Q: The target is the bacterial DNA-binding protein HU.

Target sequence: MTKADFVELVQKNGEFESKAAAERAVKAFITSVTEALVKKETVSLVGFGTFSTVDVAEKSGKVPGTDKTYTKPAHTAPKFKMGKTLKDAVAGN

Starting binder: SRARRARLMREMRQEMRPVIEDLLATSDRDTARFIFEDFRDDYLAVFLEEAGPAYADLVELMRPDLADLFDEVMDEQ

Predicted complex (target, then binder):
């Protein structure tokens, strides 16, 4: 499924008058989730899932065959946790 | 050599085990896997940079092997 195919599906399900209106809605959704997560806010969409962030502590591992240690510094990562309704629908429950 | 290759693989698993254990102790399983896969890929990239392109095939073997290690540690919990 291409982006264009998905936008047509969004137009149908949202009853948008045009493909352009549906595309703007898709872009607005993406931008809004991104902005919320940049602020470390949670976006919970009942029946679908939850967008959130997780703080990852520093991790290190020795690089075999060398005296080097790789250290990935502490950082914040985006996360999506699928909701039960979505998981059940895909499984055919 | 085959022996050196096997030693490097063993050592990588030994180094990654405590990383996986800590992630599973501090996050749900899906989050721990997500974070580990990202760390794993960076770790292997650093190994390849240090070891040189002759080890590119070993890195591609280790990528799924370390995913197997994650599953092993998860099943131990």
């Amino acid at each position: 499924m291409t982006k264009a195919d998905f936008v047509e599906l969004v137009q149908k399900n949202g009853e948008f008058e045009s493909k352009a209106a549906a595309e703007r809605a898709v872009k607005a959704f993406i931008t809004s989730v991104t902005e919320a997560l940049v602020k470390k806010e949670t976006v919970s969409l009942v029946g679908f899932g939850t967008f959130s962030t997780v703080d990852v502590a520093e991790k290190s591992g020795k690089v075999p065959g060398t005296d080097k240690t790789y250290t990935k510094p502490a950082h914040t990562a985006p996360k999506f946790k699928m909701g039960k309704t979505l998981k059940d629908a895909v499984a055919g429950n | 050599s085959r022996a050196r290759r096997a030693r490097l693989m063993r050592e990588m698993r030994q180094e990654m085990r405590p990383v996986i254990e800590d992630l599973l102790a501090t996050s749900d399983r899906d989050t721990a896997r997500f974070i580990f896969e990202d760390f794993r890929d960076d770790y292997l990239a650093v190994f390849l940079e240090e070891a040189g392109p002759a080890y590119a095939d070993l890195v591609e073997l280790m990528r799924p092997d370390l995913a197997d290690l994650f599953d092993e540690v998860m099943d131990e919990q």

A: All structures and binding outcomes here are computed predictions, not measurements.

Q: I'm curious whether the binder change L8E leaves HU bound more firmly.

A: No, it is predicted to bind about as firmly. Leucine and glutamate both rest against target P64 from this spot in helix 1, so leucine seems dispensable. The starting design stays.

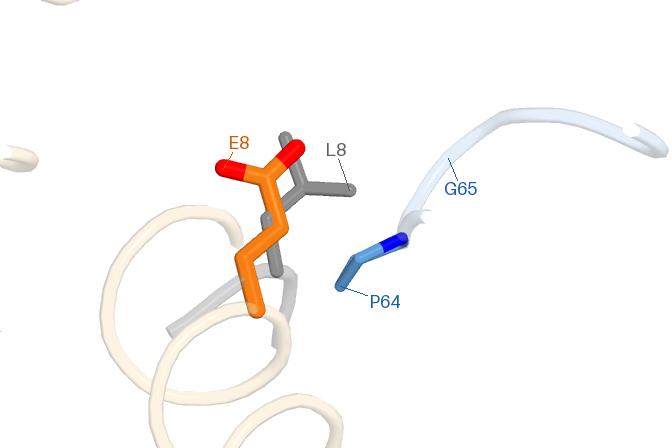
L8E beside target P64 and G65, with the old side chain gray, the new one orange and target residues blue. Throughout, dashed lines are the polar contacts of just the one model drawn; some don't hold up in repeat predictions, and the text doesn't count them.

Q: True or false: D22W/Y43V binds about as well as the start?

A: False; predicted binding is far worse, and the pair is dropped. In the start, binder D22 forms a salt bridge with target K59, while Y43 in helix 2 nestles against target G61, K62, V63 and Y70. The variant cannot be placed reliably. Losing the ring may be responsible, but neither change is isolated.

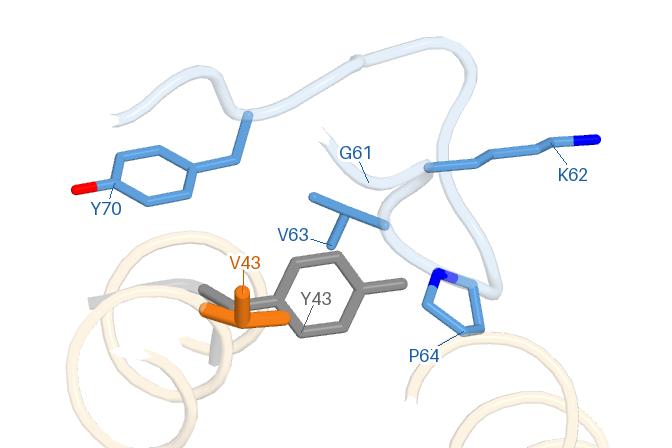
Y43V with target G61, K62, V63, P64 and Y70.

Q: Does S27H do anything to binding?

A: Yes, it strengthens predicted binding and is carried forward. Serine in this binder loop makes no lasting contact, whereas the larger histidine grazes target V54 and D55. So faint a touch doesn't fully explain the gain.

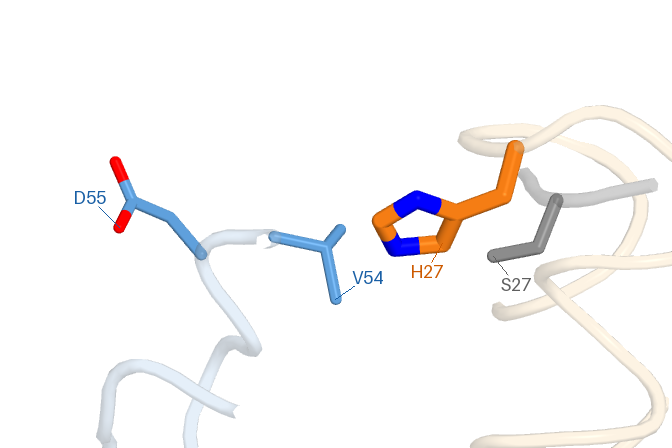
S27H near target V54 and D55.

Q: Is F47K an upgrade?

A: No, a large predicted downgrade, so F47 stays. Its ring in helix 2 lies against target V63, and with lysine no dependable complex emerges. A charged side chain probably makes a poor partner for that nonpolar valine.

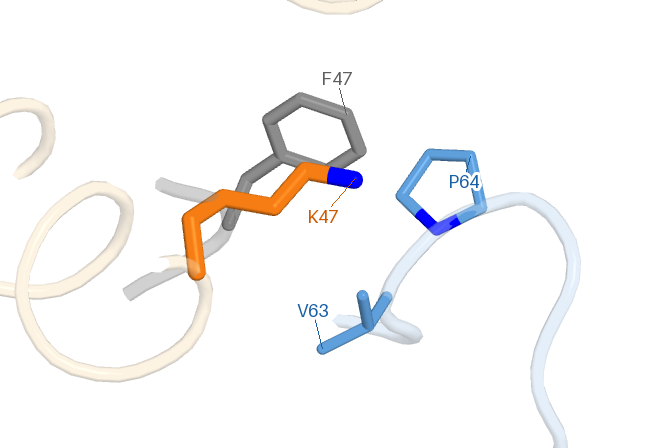
F47K beside target V63 and P64.

Q: How does binding shift, if at all, with M16Y/F34Y?

A: It shifts downward in the prediction, and neither change is kept. Binder M16 brushes target G61, while Y16 has no stable contact. Binder Y34 retains phenylalanine's contacts with target P78 and K79 and adds a hydrogen bond to the P78 backbone. The contacts don't reveal which change hurts.

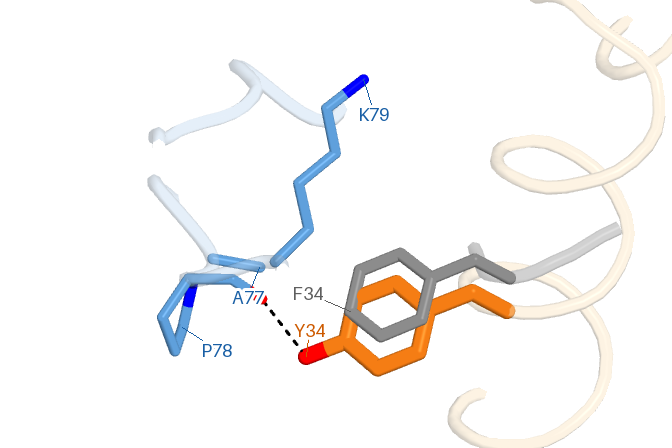
F34Y with target A77, P78 and K79.

Q: Does F39L hold HU more firmly than the best design so far?

A: No, far less firmly, as modelled, so F39 stays. From helix 2, its ring touches target K59, S60, Y70 and K72; leucine reaches only the lysines. Binder Y43 also stops packing against target G61 and K62, suggesting that the broad ring both fills this site and supports its neighbor.

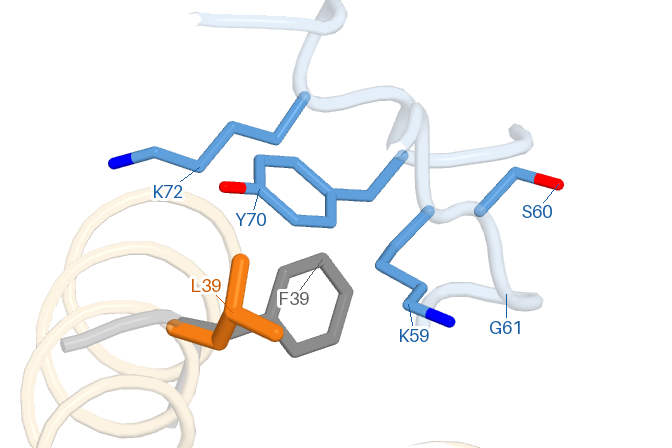
F39L among target K59, S60, G61, Y70 and K72.

Q: Claim: E15Q/Y43R and the best design so far bind about equally. True or false?

A: False; the variant is predicted to bind far worse and is set aside. Binder E15 and Y43 each hydrogen-bond to the backbone of target K62, but the variant's placement is uncertain. Arginine may be unwelcome along this lysine-rich stretch, though E15Q could contribute.

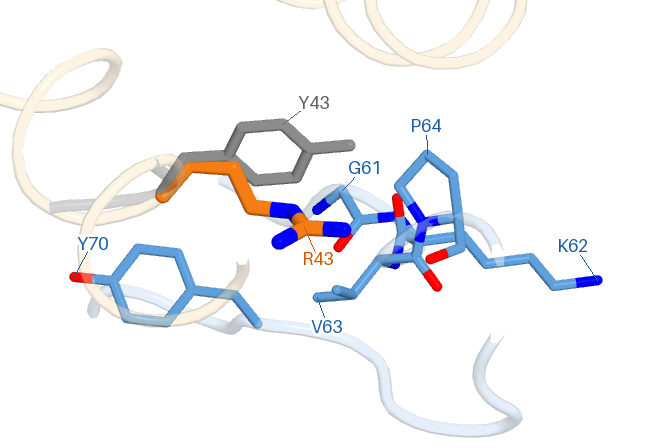
Y43R, laid onto the earlier design's pose, with target G61 through P64 and Y70.

Q: Does I35K affect binding at all?

A: Yes, it greatly weakens predicted binding, so I35 remains. This helix 2 isoleucine sits against target V54 and V56. Lysine keeps V56 and hydrogen-bonds to the backbone of target D55, but both it and binder T31 lose V54. Binder D38 gains hydrogen bonds too, yet polar contacts apparently cannot replace the nonpolar fit.

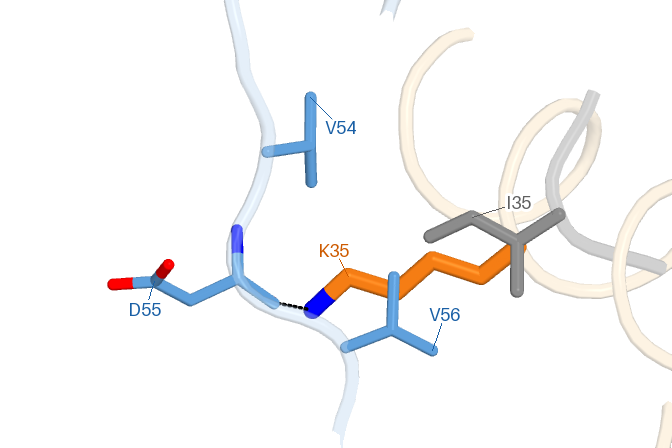
I35K beside target V54, D55 and V56.

Q: Is T31K/F39H an upgrade?

A: No, a steep predicted downgrade, and it is discarded. Binder T31 touches target V54 and hydrogen-bonds to target K79; the variant has no trustworthy arrangement on HU. Lysine might repel K79, and histidine is smaller and more polar than binder F39, but their effects can't be separated.

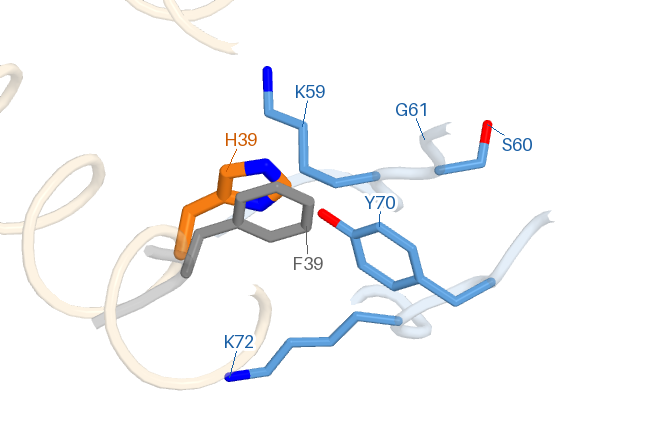
F39H among target K59, S60, G61, Y70 and K72.

Q: Can you tell me how binding shifts with E11D/F39L?

A: Predicted binding shifts sharply downward, so neither is kept. Binder D11 touches target P64 as E11 does. Binder L39 again loses target S60 and Y70, Y43 loses some packing, and L23 leaves target K59. F39L alone causes a large drop, so it probably dominates here.

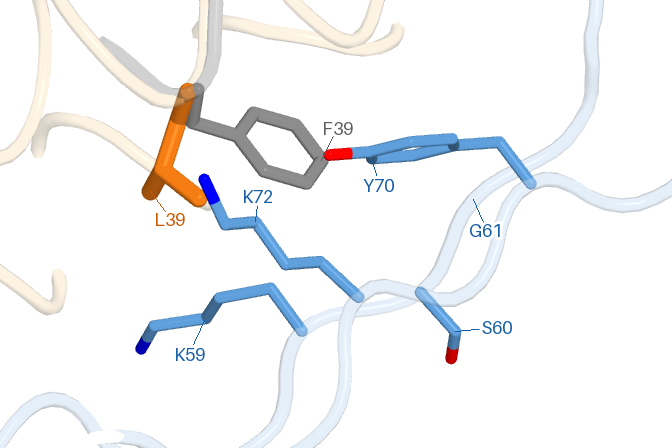
F39L with target K59, S60, G61, Y70 and K72.

Q: I wonder whether L8F/E15A leaves HU bound more firmly.

A: No, about as firmly by prediction, and the best design so far stands. Binder F8 reaches target G65 as well as P64. Binder A15 touches target G61 but gives up glutamate's hydrogen bond to the K62 backbone. Either both changes matter little or they offset each other.

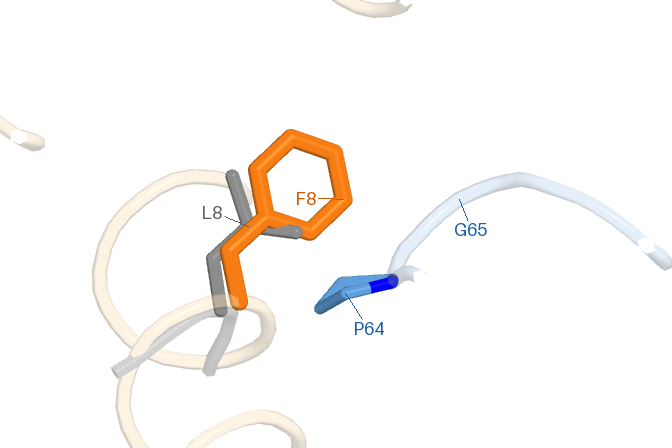
L8F beside target P64 and G65.

Q: True or false: E15A/T26E roughly matches the best design so far?

A: False; it is predicted to bind better, and both changes join S27H. In helix 1, T26 has no consistent contact, whereas E26 forms a salt bridge with target K59, replacing the one from binder D22. Binder A15 only skims target G61 and K62. Glutamate may be better placed to pair with K59, though this step isolates neither change.

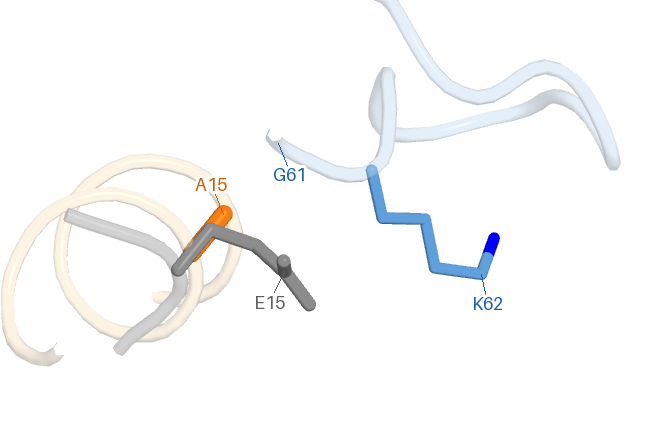
E15A near target G61 and K62.

Q: Does E26L do anything to binding?

A: Yes, it weakens computed binding, so E26 stays. Leucine cannot form the salt bridge with target K59 and finds no steady partner. Although binder I35 picks up target V54, the result suggests the charge pair is valuable.

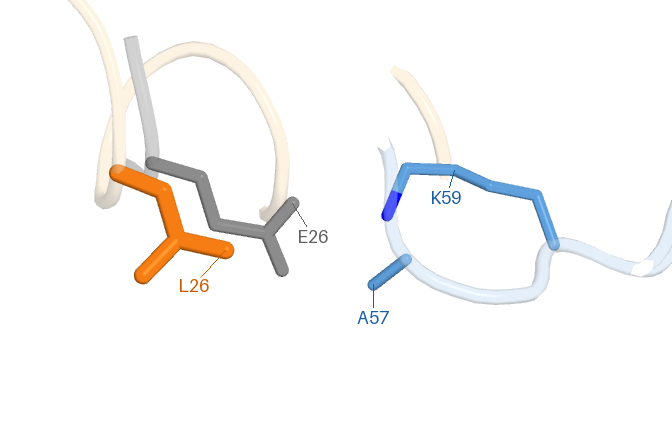
E26L near target A57 and K59.

Q: Is Y43F an upgrade?

A: No, more of a predicted sidegrade, and Y43 stays. Phenylalanine lacks the hydroxyl that bonds to the backbone of target K62, but still covers target G61, K62, V63 and Y70 and adds P64. Binder E11 gains a hydrogen bond to the target G65 backbone. The ring seems to matter more than the hydroxyl.

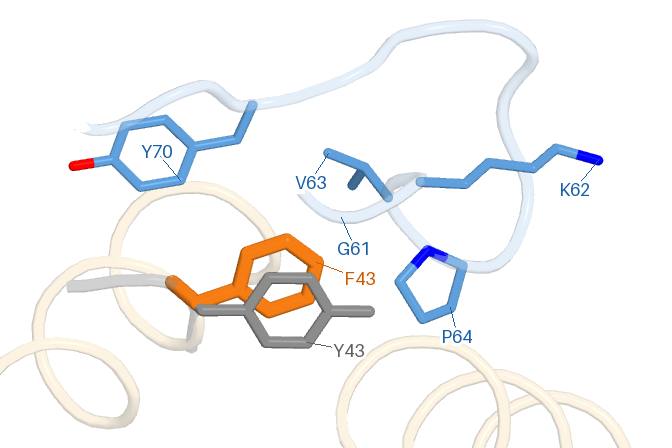
Y43F with target G61 through P64 and Y70.

Q: Which way, if any, does F34M shift binding?

A: Upward, in the prediction, and it is carried forward. In the best design so far, F34 in helix 2 only grazes target A77 and P78. Methionine settles against target K79, perhaps because its flexible chain fits along lysine's hydrocarbon stem. The gain comes despite binder D38 losing its salt bridge to target K72.

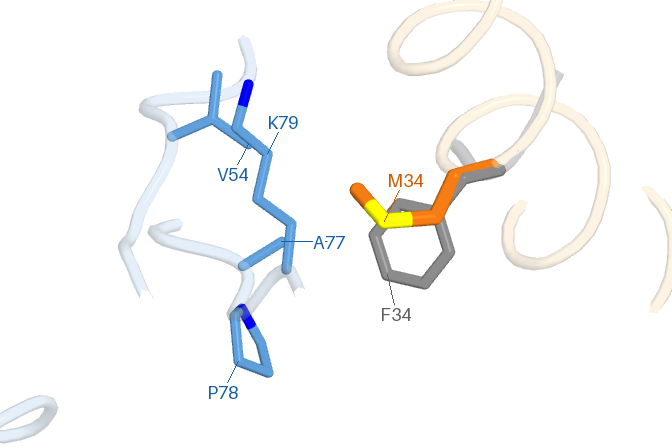
F34M with target V54, A77, P78 and K79.

Q: Would L8F/F39D leave HU bound more firmly?

A: No, less firmly, as modelled, so both are dropped. Binder F8 touches target P64, as leucine does. Binder D39 keeps target K72 and hydrogen-bonds to target H75, but loses K59, S60 and Y70. Binder D42 and Y43 also lose contacts. The missing ring is the likely cause, though the contacts don't establish why the drop is milder than with F39L.

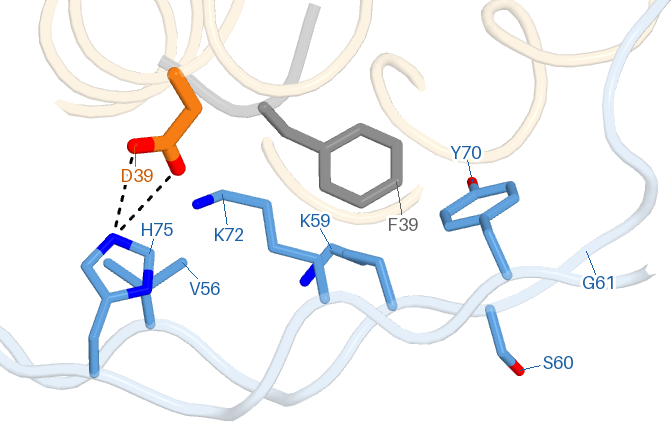
F39D with target residues including K59, S60, Y70, K72 and H75.

Q: Claim: T31D binds about as well as the best design so far. True or false?

A: True, they are predicted to be about equal, so T31 stays. Aspartate trades threonine's hydrogen bond to target K79 for a salt bridge but loses contact with target V54, plausibly an even exchange.

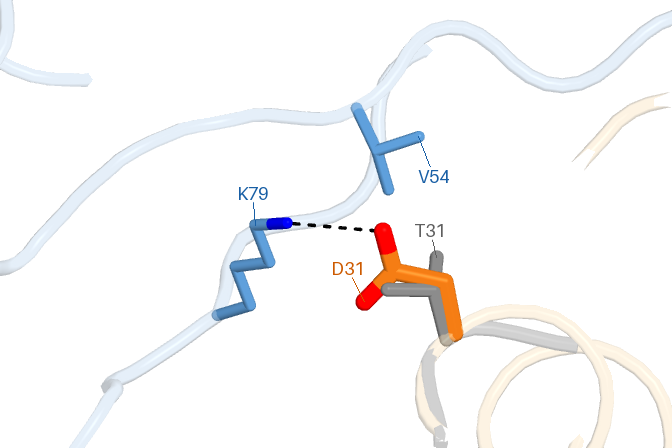
T31D beside target V54 and K79.

Q: Which design is best overall?

A: The one carrying E15A/T26E/S27H/F34M. It is predicted to bind far better than the start, with a confidently modelled interface.

Its sequence: SRARRARLMREMRQAMRPVIEDLLAEHDRDTARMIFEDFRDDYLAVFLEEAGPAYADLVELMRPDLADLFDEVMDEQ

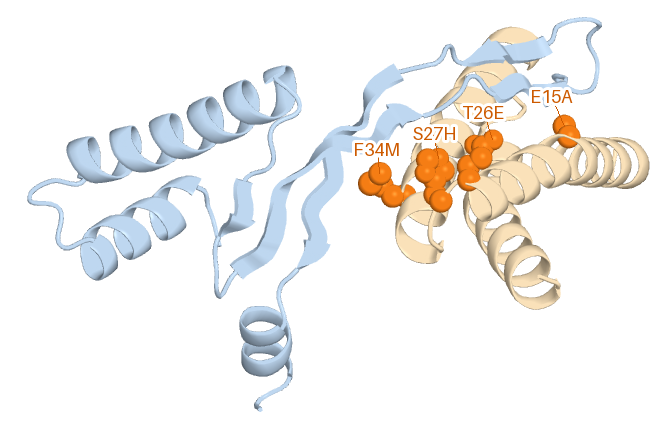
The whole final complex, with HU pale blue, the binder pale orange and side chains that differ from the start as orange spheres.

Q: What does this target want from a binder?

A: The predictions favor an aromatic, nonpolar face on helix 2. It has F39 against target K59, S60, Y70 and K72, tyrosine or phenylalanine at 43 along target G61 to V63, F47 on target V63, and I35 on target V56.

Around that face, they favor acidic side chains meeting HU's lysines: binder E26 with K59 and, though never varied here, binder D42 with K72 and binder E50 with K68. Histidine at binder position 27 and methionine at 34 each help, while position 8 accepts glutamate and 31 accepts aspartate.

They disfavor lysine at binder positions 35 and 47, replacing F39, and removing the charge at 26. Nonaromatic residues at 43 also look risky, although that evidence comes only from paired changes.